The binder covered an exposed strand edge on a DUF4232 domain-containing protein from Mycobacterium, along with the neighboring sheet face and a glycine-rich loop. All structures and binding outcomes described here were computed, and no experimental affinity data support them.

Target sequence: MGHRGVTLIFTLAGGAEPCTIAGYAGVDSGAGGPLVHARPTPRGYLGGLPAGVNVAPAVILSISTQGQAIVEGIAVDGEGKPCPTYTDLLVNPPGTTNVVTVSATIEACELQVHPVTAV

Starting binder, a 66-residue minibinder: MIKIEVYELEKEIPIRMKDDDGYYDITIYIFKSKDDDYLLIIKDEDENKEFYLTKDELIEKLKKIL

Structure prediction before any mutation:
Amino acid sequence: MGHRGVTLIFTLAGGAEPCTIAGYAGVDSGAGGPLVHARPTPRGYLGGLPAGVNVAPAVILSISTQGQAIVEGIAVDGEGKPCPTYTDLLVNPPGTTNVVTVSATIEACELQVHPVTAV
Amino acid sequence: MIKIEVYELEKEIPIRMKDDDGYYDITIYIFKSKDDDYLLIIKDEDENKEFYLTKDELIEKLKKIL
Repeated sequence: MGHRGVTLIFTLAGGAEPCTIAGYAGVDSGAGGPLVHARPTPRGYLGGLPAGVNVAPAVILSISTQGQAIVEGIAVDGEGKPCPTYTDLLVNPPGTTNVVTVSATIEACELQVHPVTAV
Repeated sequence: MIKIEVYELEKEIPIRMKDDDGYYDITIYIFKSKDDDYLLIIKDEDENKEFYLTKDELIEKLKKIL
């Protein structure tokens, strides 16, 4: 059980016009310990882009289509120290600068974020 | 405006499947939201391919064969 993770679901707010996002959300750790910036990675233990695929797709957010991105926590620092347990994350959707604080519990010394894909 | 919902990893279920050609491995990752909604990621460990299902989508697919 050395892996921690959350999945972020990006949805269009009611009444909004469809829009397109592509690439990586910004993800920073929140309360619980030192600031950790999630490293953008195409895939990891919990998922991500298929093997051999390194170009993130464009995702259209609409009433029927949402975006999904996996955030992985690496809970081992290599020196045997305990990693902090964070209780929120600071997230901005790809191509945006508006940061939203989301409640999420994740134990991690390092964070990774994978590309947004359609679901 | 874009809303962000969070699902936390609750359970990993590794499964060794058998077909006529041998064995292959999948892992079912179960994520849960604060509202007790579930999201499943089914990863084919041999092909490194993933399939995403909500609880409702899974139930609907199972109704077609049950």

In the starting model, the binder's first strand paired through backbone hydrogen bonds with target Gly5, Thr7, Ile9, Thr11 and Ala13. Binder Ile2, Ile4 and Val6 lay against a hydrophobic patch that included target Leu8, Phe10, Pro93 and Val102. The other binder strands reached the target's Tyr45–Gly47 loop, Gln68 and Val119. Each variant was made from the best design so far, called the parent sequence, and compared with it.

## Variant 1: position 50

Changing glutamate 50 to arginine left the ranking about the same. In the binder's fourth strand, Glu50 had rested against target Gly47, whereas Arg50 lay against target Gln68 and hydrogen-bonded to it. Binder Lys43 also gained a bond to the backbone of target Gly44. Exposed hydrogen bonds compete with water, which may explain why these brought no clear benefit. The edit was not kept.

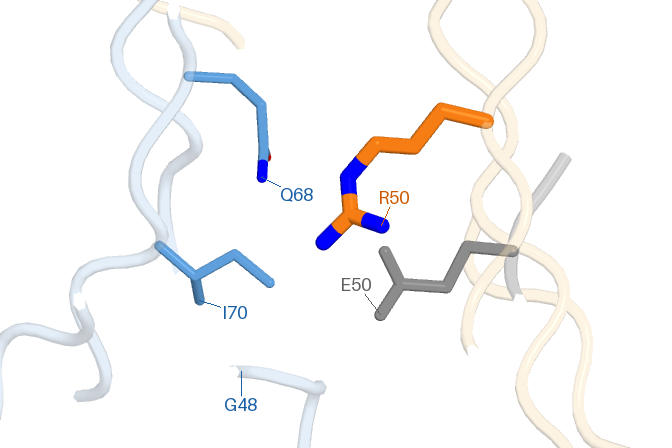
Glutamate 50 to arginine near target Gly48, Gln68 and Ile70, with the old side chain gray, the new one orange and target residues blue. These views use one predicted model apiece and draw its polar contacts as dashes; a bond that most other predictions lack is treated as absent in the text.

## Variant 2: position 52

With tyrosine 52 changed to arginine, predicted affinity was essentially unchanged. Further along the fourth strand, the tyrosine ring had covered target Gln68 and Val119. Arginine gave up that packing and hydrogen-bonded to target Gln66, apparently an even trade. The parent sequence stayed as it was.

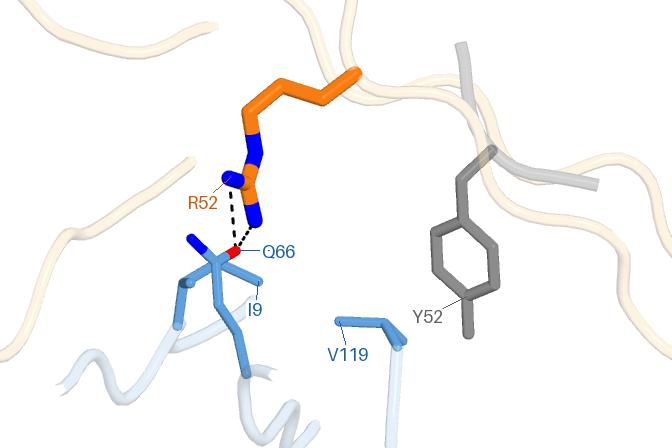
Tyrosine 52 to arginine, shown with target Ile9, Gln66 and Val119.

## Variant 3: positions 1, 8 and 12

Methionine 1 to leucine, glutamate 8 to tyrosine and glutamate 12 to lysine together ranked worse. At the binder's tip, Leu1 kept the backbone bond to target Ala13 but no longer packed against it. In the first strand, Tyr8 preserved the contacts with target Ala104 and Thr105 and added target Val6. Lys12 bonded to the backbone of target Tyr45 instead of its side chain, while binder Lys43 lost its bond to that backbone. The decline could not be assigned to one edit, and all were discarded.

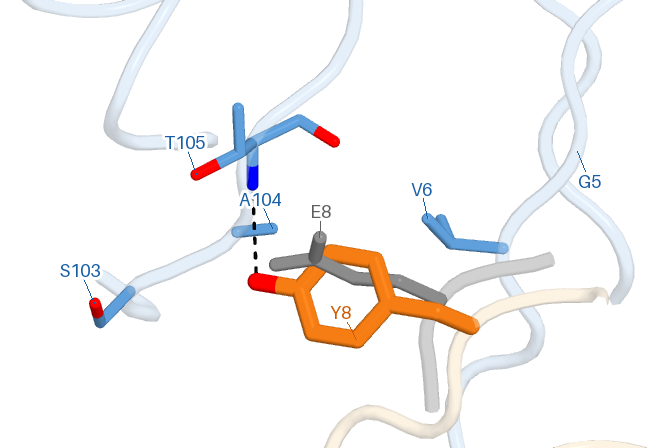
Glutamate 8 to tyrosine beside target Val6, Ala104 and Thr105.

## Variant 4: positions 7, 12 and 52

Tyrosine 7 to tryptophan, glutamate 12 to tryptophan and tyrosine 52 to tryptophan jointly performed on a par with the parent sequence. Trp7 paired with target Thr7 and covered target Ile9, as tyrosine had. Trp12 left target Tyr45 for Gly2 and His3, and Trp52 exchanged target Gln68 for Ile9 while retaining Val119. Binder Lys43 again lost its bond to the Tyr45 backbone. The larger rings seemed mostly to redistribute contacts, and none was kept.

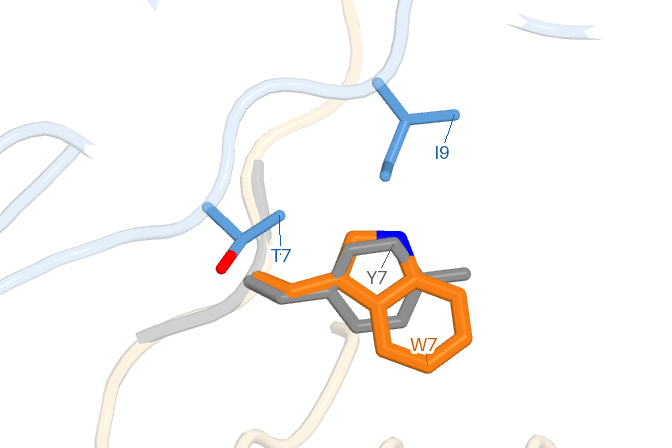
Tyrosine 7 to tryptophan next to target Thr7 and Ile9.

## Variant 5: position 50

The edit of glutamate 50 to threonine outperformed the parent sequence in silico. Thr50 left target Gly47, hydrogen-bonded to target Gln68, and packed against both Gln68 and Val119. Binder Leu39 now reached target Ile9, and binder Lys43 traded its hydrogen bond for packing against target Tyr45 and Leu46.

Arginine had also bonded to Gln68, so that bond alone was an unlikely explanation. Threonine's short, branched side chain suits a strand and offers a methyl group beside its hydroxyl, which plausibly fitted this partly polar surface more closely. Thr50 was carried forward.

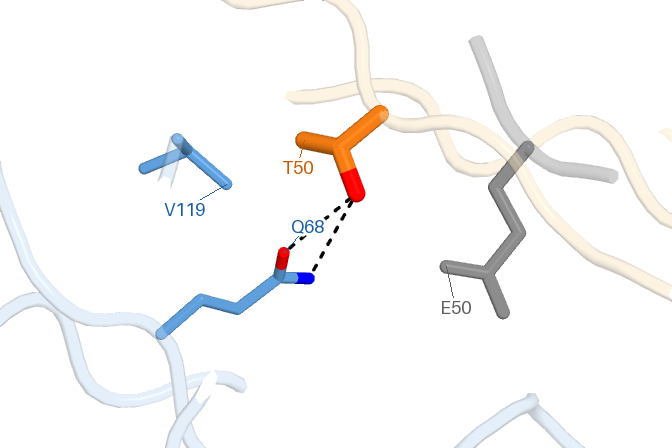
Glutamate 50 to threonine with target Gln68 and Val119.

## Variant 6: positions 7, 8 and 31

Combining tyrosine 7 to tryptophan, glutamate 8 to serine and phenylalanine 31 to glutamate gave a much lower predicted affinity. The complex could not be modelled reliably, so the new contacts were unknown. Trp7 had been tolerated in variant 4, which cast suspicion on the other edits. Ser8 shortened a side chain that had touched target Ala104 and Thr105, and Glu31 put a charge where a second-strand ring had covered target Val6 and Thr7. The set was dropped.

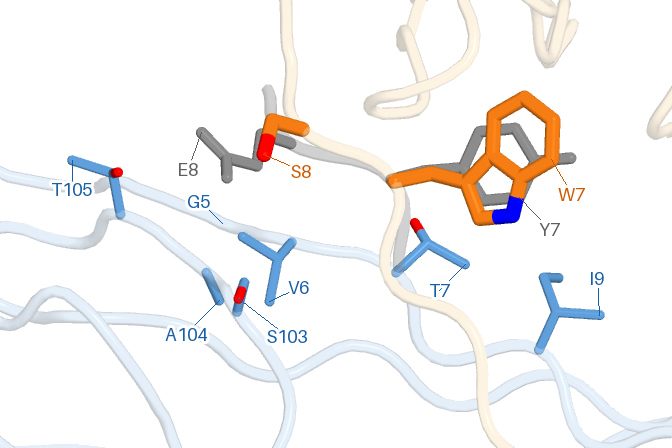
Tyrosine 7 to tryptophan and glutamate 8 to serine, with target Thr7, Ile9, Ala104 and Thr105.

## Variant 7: positions 1, 7 and 43

A variant with methionine 1 to tyrosine, tyrosine 7 to histidine and lysine 43 to phenylalanine ranked far worse. Tyr1 added packing on target Ala13, but the smaller, more polar His7 no longer covered target Ile9. In the third strand, Lys43 had lain along target Tyr45, Leu46 and Gly47, whereas Phe43 reached only Gly47. Binder Glu8 also lost its packing on target Ala104 and Thr105. These scattered losses may have added up, and the parent sequence was retained.

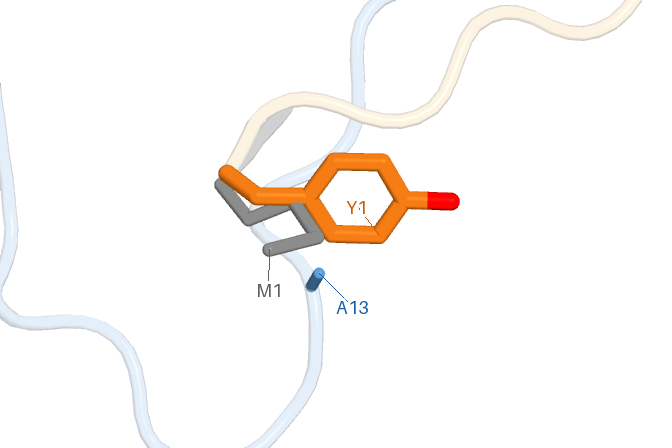
Methionine 1 to tyrosine beside target Ala13.

## Variant 8: position 31

On its own, phenylalanine 31 to leucine underperformed by a wide margin in silico. The ring had rested on target Val6 and Thr7, but leucine only grazed Thr7. Binder Leu9, Ile41 and Asn48 also lost contact with target Gly5, Ile70 and Gly47, respectively. Since leucine is hydrophobic too, the ring's size and flat shape probably mattered, perhaps by bracing the surrounding interface. Phe31 stayed.

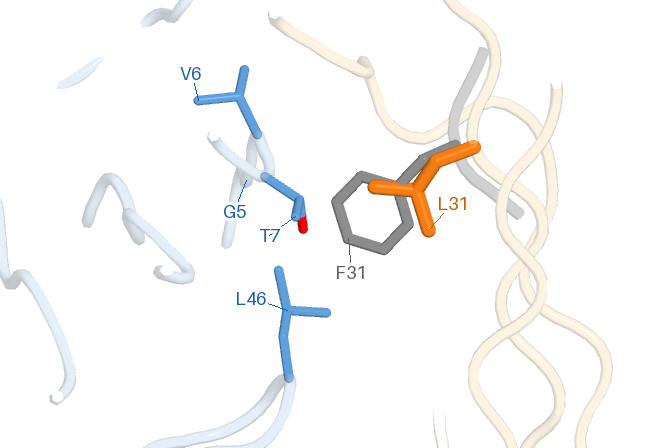
Phenylalanine 31 to leucine near target Gly5, Val6, Thr7 and Leu46.

## Variant 9: positions 3, 29 and 39

Predicted affinity was higher with lysine 3 to asparagine, tyrosine 29 to phenylalanine and leucine 39 to isoleucine. Asn3 retained the backbone pairing with target Thr11 and the contact with Ala13. In the second strand, Phe29 still covered target Tyr45 and Leu46, though without the hydroxyl that had bonded to the Tyr45 backbone. In the third, Ile39 touched target Thr7 and Ile9 as leucine had. Binder Val6 gained contact with target Val6, but that had also happened in variants 7 and 8, so the contacts did not explain the gain. All three edits entered the parent sequence.

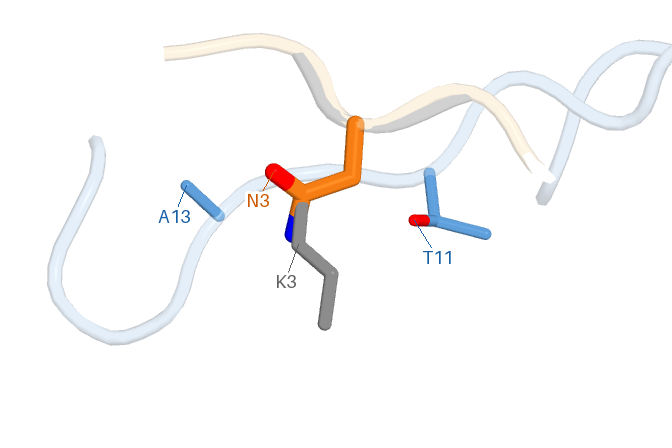
Lysine 3 to asparagine alongside target Thr11 and Ala13.

## Variant 10: positions 7, 31 and 50

Tyrosine 7 to asparagine, phenylalanine 31 to leucine and threonine 50 to tyrosine ranked far worse as a set. Asn7 kept its backbone pairing but lost target Ile9, and Leu31 moved from target Val6 and Thr7 to Gly5 and Ile70. Tyr50 left target Gln68 and Val119, settling against Leu46, Ile70 and His114 and bonding to Glu72. Binder Glu12 lost its bond to target Tyr45, while binder Ser33 and Lys34 made new contacts, suggesting a shifted pose. Leu31 had been damaging alone and might have sufficed here. Nothing was carried forward.

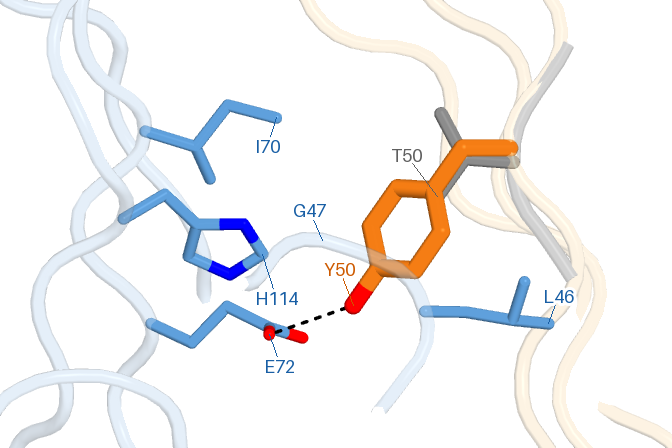
Threonine 50 to tyrosine among target Leu46, Ile70, Glu72 and His114.

## Variant 11: position 41

Changing isoleucine 41 to arginine made no clear difference to predicted affinity. This third-strand residue still lay against target Ile70, and its guanidinium group added hydrogen bonds to target Thr7, Gln68 and the Leu46 backbone. Binder Leu9 lost its packing on target Gly5. The cost of stripping water from a charged group may have offset the new bonds, and the edit was not adopted.

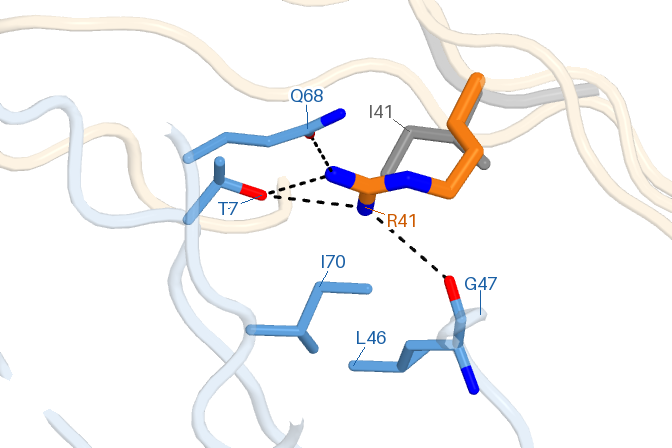
Isoleucine 41 to arginine with target Thr7, Leu46, Gln68 and Ile70.

## Variant 12: positions 9, 46 and 47

Leucine 9 to phenylalanine, aspartate 46 to lysine and glutamate 47 to serine together underperformed in silico. In the first strand, Phe9 stayed paired with target Gly5 and added packing on target His3 and Leu46. In a binder loop, however, Lys46 lost the backbone bond to target Ala51, and Ser47 lost a faint contact with target Pro50. Binder Lys43 exchanged some packing for bonds to the target loop's backbone, and binder Ile39 left target Thr7. Those losses may have outweighed the larger ring, and the edits were set aside.

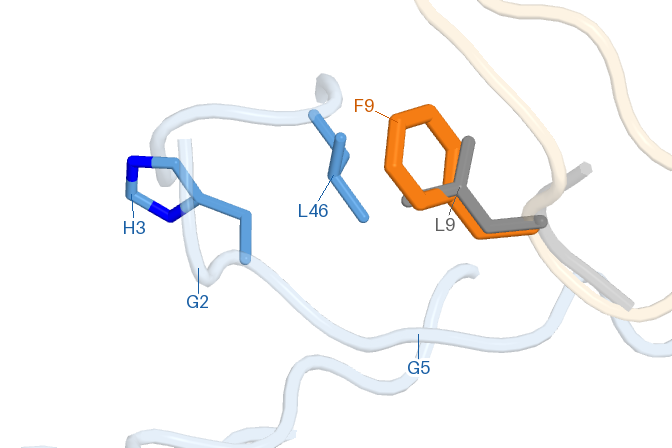
Leucine 9 to phenylalanine near target His3, Gly5 and Leu46.

## Variant 13: positions 5, 41 and 52

The combination of glutamate 5 to lysine, isoleucine 41 to arginine and tyrosine 52 to leucine ranked better. Lys5 maintained the first strand's backbone pairing with target Ile9. Arg41 again bonded to target Thr7, Gln68 and the Leu46 backbone. Leu52 covered target Ile9 and Val119, as Tyr52 had in the parent sequence, with a smaller, purely aliphatic side chain. Because Arg41 alone had been neutral, the gain presumably required at least one of the other edits. This variant became the parent sequence.

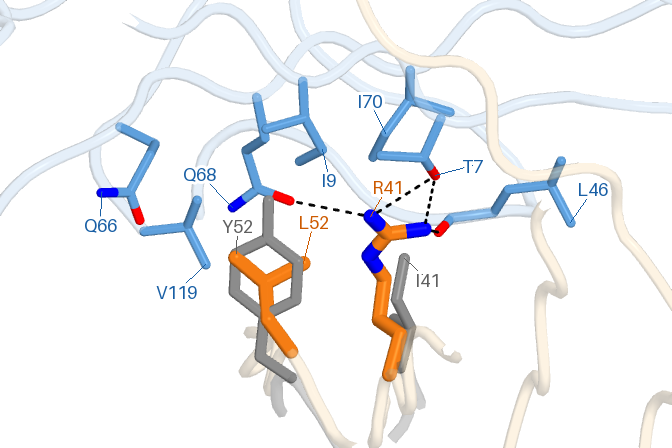
Isoleucine 41 to arginine and tyrosine 52 to leucine, with target Thr7, Ile9, Leu46, Gln68 and Val119.

## Variant 14: position 52

Reverting leucine 52 to tyrosine made predicted affinity much lower. Tyrosine failed to hold target Ile9 and Val119, binder Arg41 lost its bond to the target Leu46 backbone, and binder Asn48 left target Gly47. This isolated leucine's importance in the new parent sequence. Yet tyrosine had been accommodated earlier, even alongside Arg41, so the preference seemed to depend on context, possibly including Lys5. Leu52 was retained.

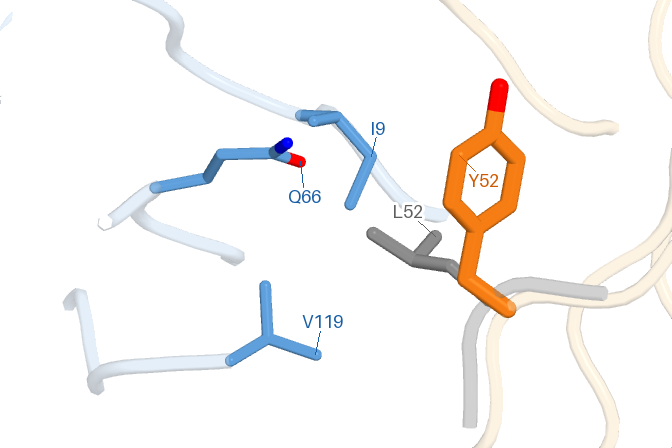
Leucine 52 to tyrosine near target Ile9, Gln66 and Val119.

## Variant 15: position 46

The variant with aspartate 46 to isoleucine ranked level with the parent sequence. Both residues bonded to target Ala51 through the backbone, which likely explained why so different a side chain was tolerated. Asp46 remained.

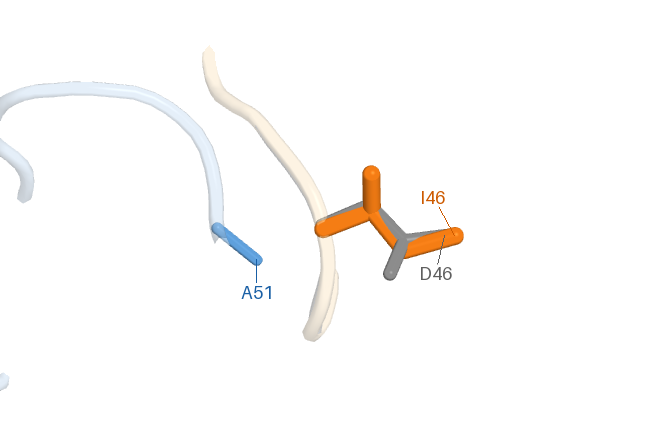
Aspartate 46 to isoleucine beside target Ala51.

## Variant 16: positions 12, 29 and 46

With glutamate 12 to proline, phenylalanine 29 to glutamate and aspartate 46 to alanine, the design ranked far worse. Pro12 lost target Tyr45, and proline can also disrupt a strand. Glu29 merely brushed target Leu46, where the ring had covered both Tyr45 and Leu46. Ala46 lost the bond to target Ala51, binder Lys43 lost Tyr45 and Gly47, and binder Arg41 lost its bond to target Thr7. The binder appeared to have largely released the target loop, though no single edit could be blamed. None was kept.

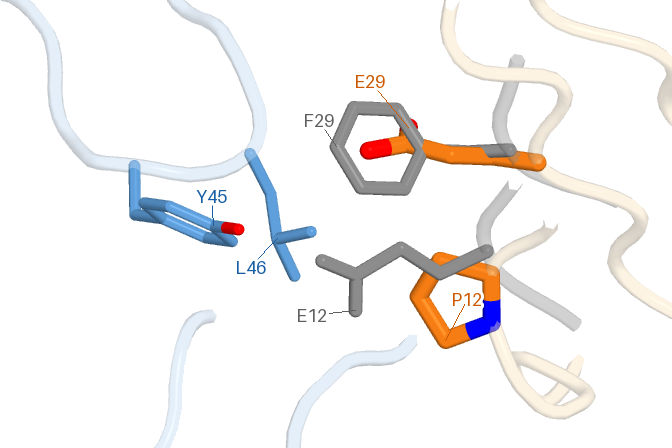
Phenylalanine 29 to glutamate and glutamate 12 to proline, with target Tyr45 and Leu46.

## What the predictions favored

The best design overall was variant 13, which ranked far better than the start and had a confidently predicted interface. It carried Asn3, Lys5, Phe29, Ile39, Arg41, Thr50 and Leu52.

Final sequence: MINIKVYELEKEIPIRMKDDDGYYDITIFIFKSKDDDYILRIKDEDENKTFLLTKDELIEKLKKIL

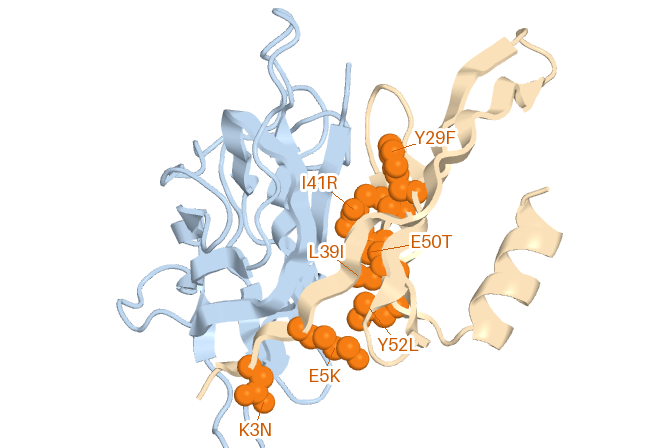
The whole final complex, with the target pale blue, the binder pale orange and side chains that differ from the start as orange spheres.

The predictions favored a binder strand paired along target Gly5 to Ala13. Binder Ile2, Ile4 and Val6 supplied hydrophobic packing beside it, although they were never varied. The clearest side-chain preference was phenylalanine at binder position 31, over target Val6 and Thr7. Large rings at binder position 7, over target Ile9, and position 29, over target Tyr45 and Leu46, also looked favorable, on the weaker evidence of combined edits.

Near target Gln68 and Val119, the models preferred compact side chains: threonine at binder position 50 and, in the final context, leucine at 52. Isoleucine at binder position 39 covered target Thr7 and Ile9. Arginine at 41 suited the polar groups around target Ile70 but gave no gain alone, while binder Glu12, Lys43 and the Asp46 backbone held the target loop.

The predictions argued against shrinking binder Phe31, restoring Tyr52 in the final design, or combinations that put polar or charged residues in place of the interface rings or pulled the binder away from the target loop. Extra bulk or hydrogen bonds did not by themselves ensure higher predicted affinity.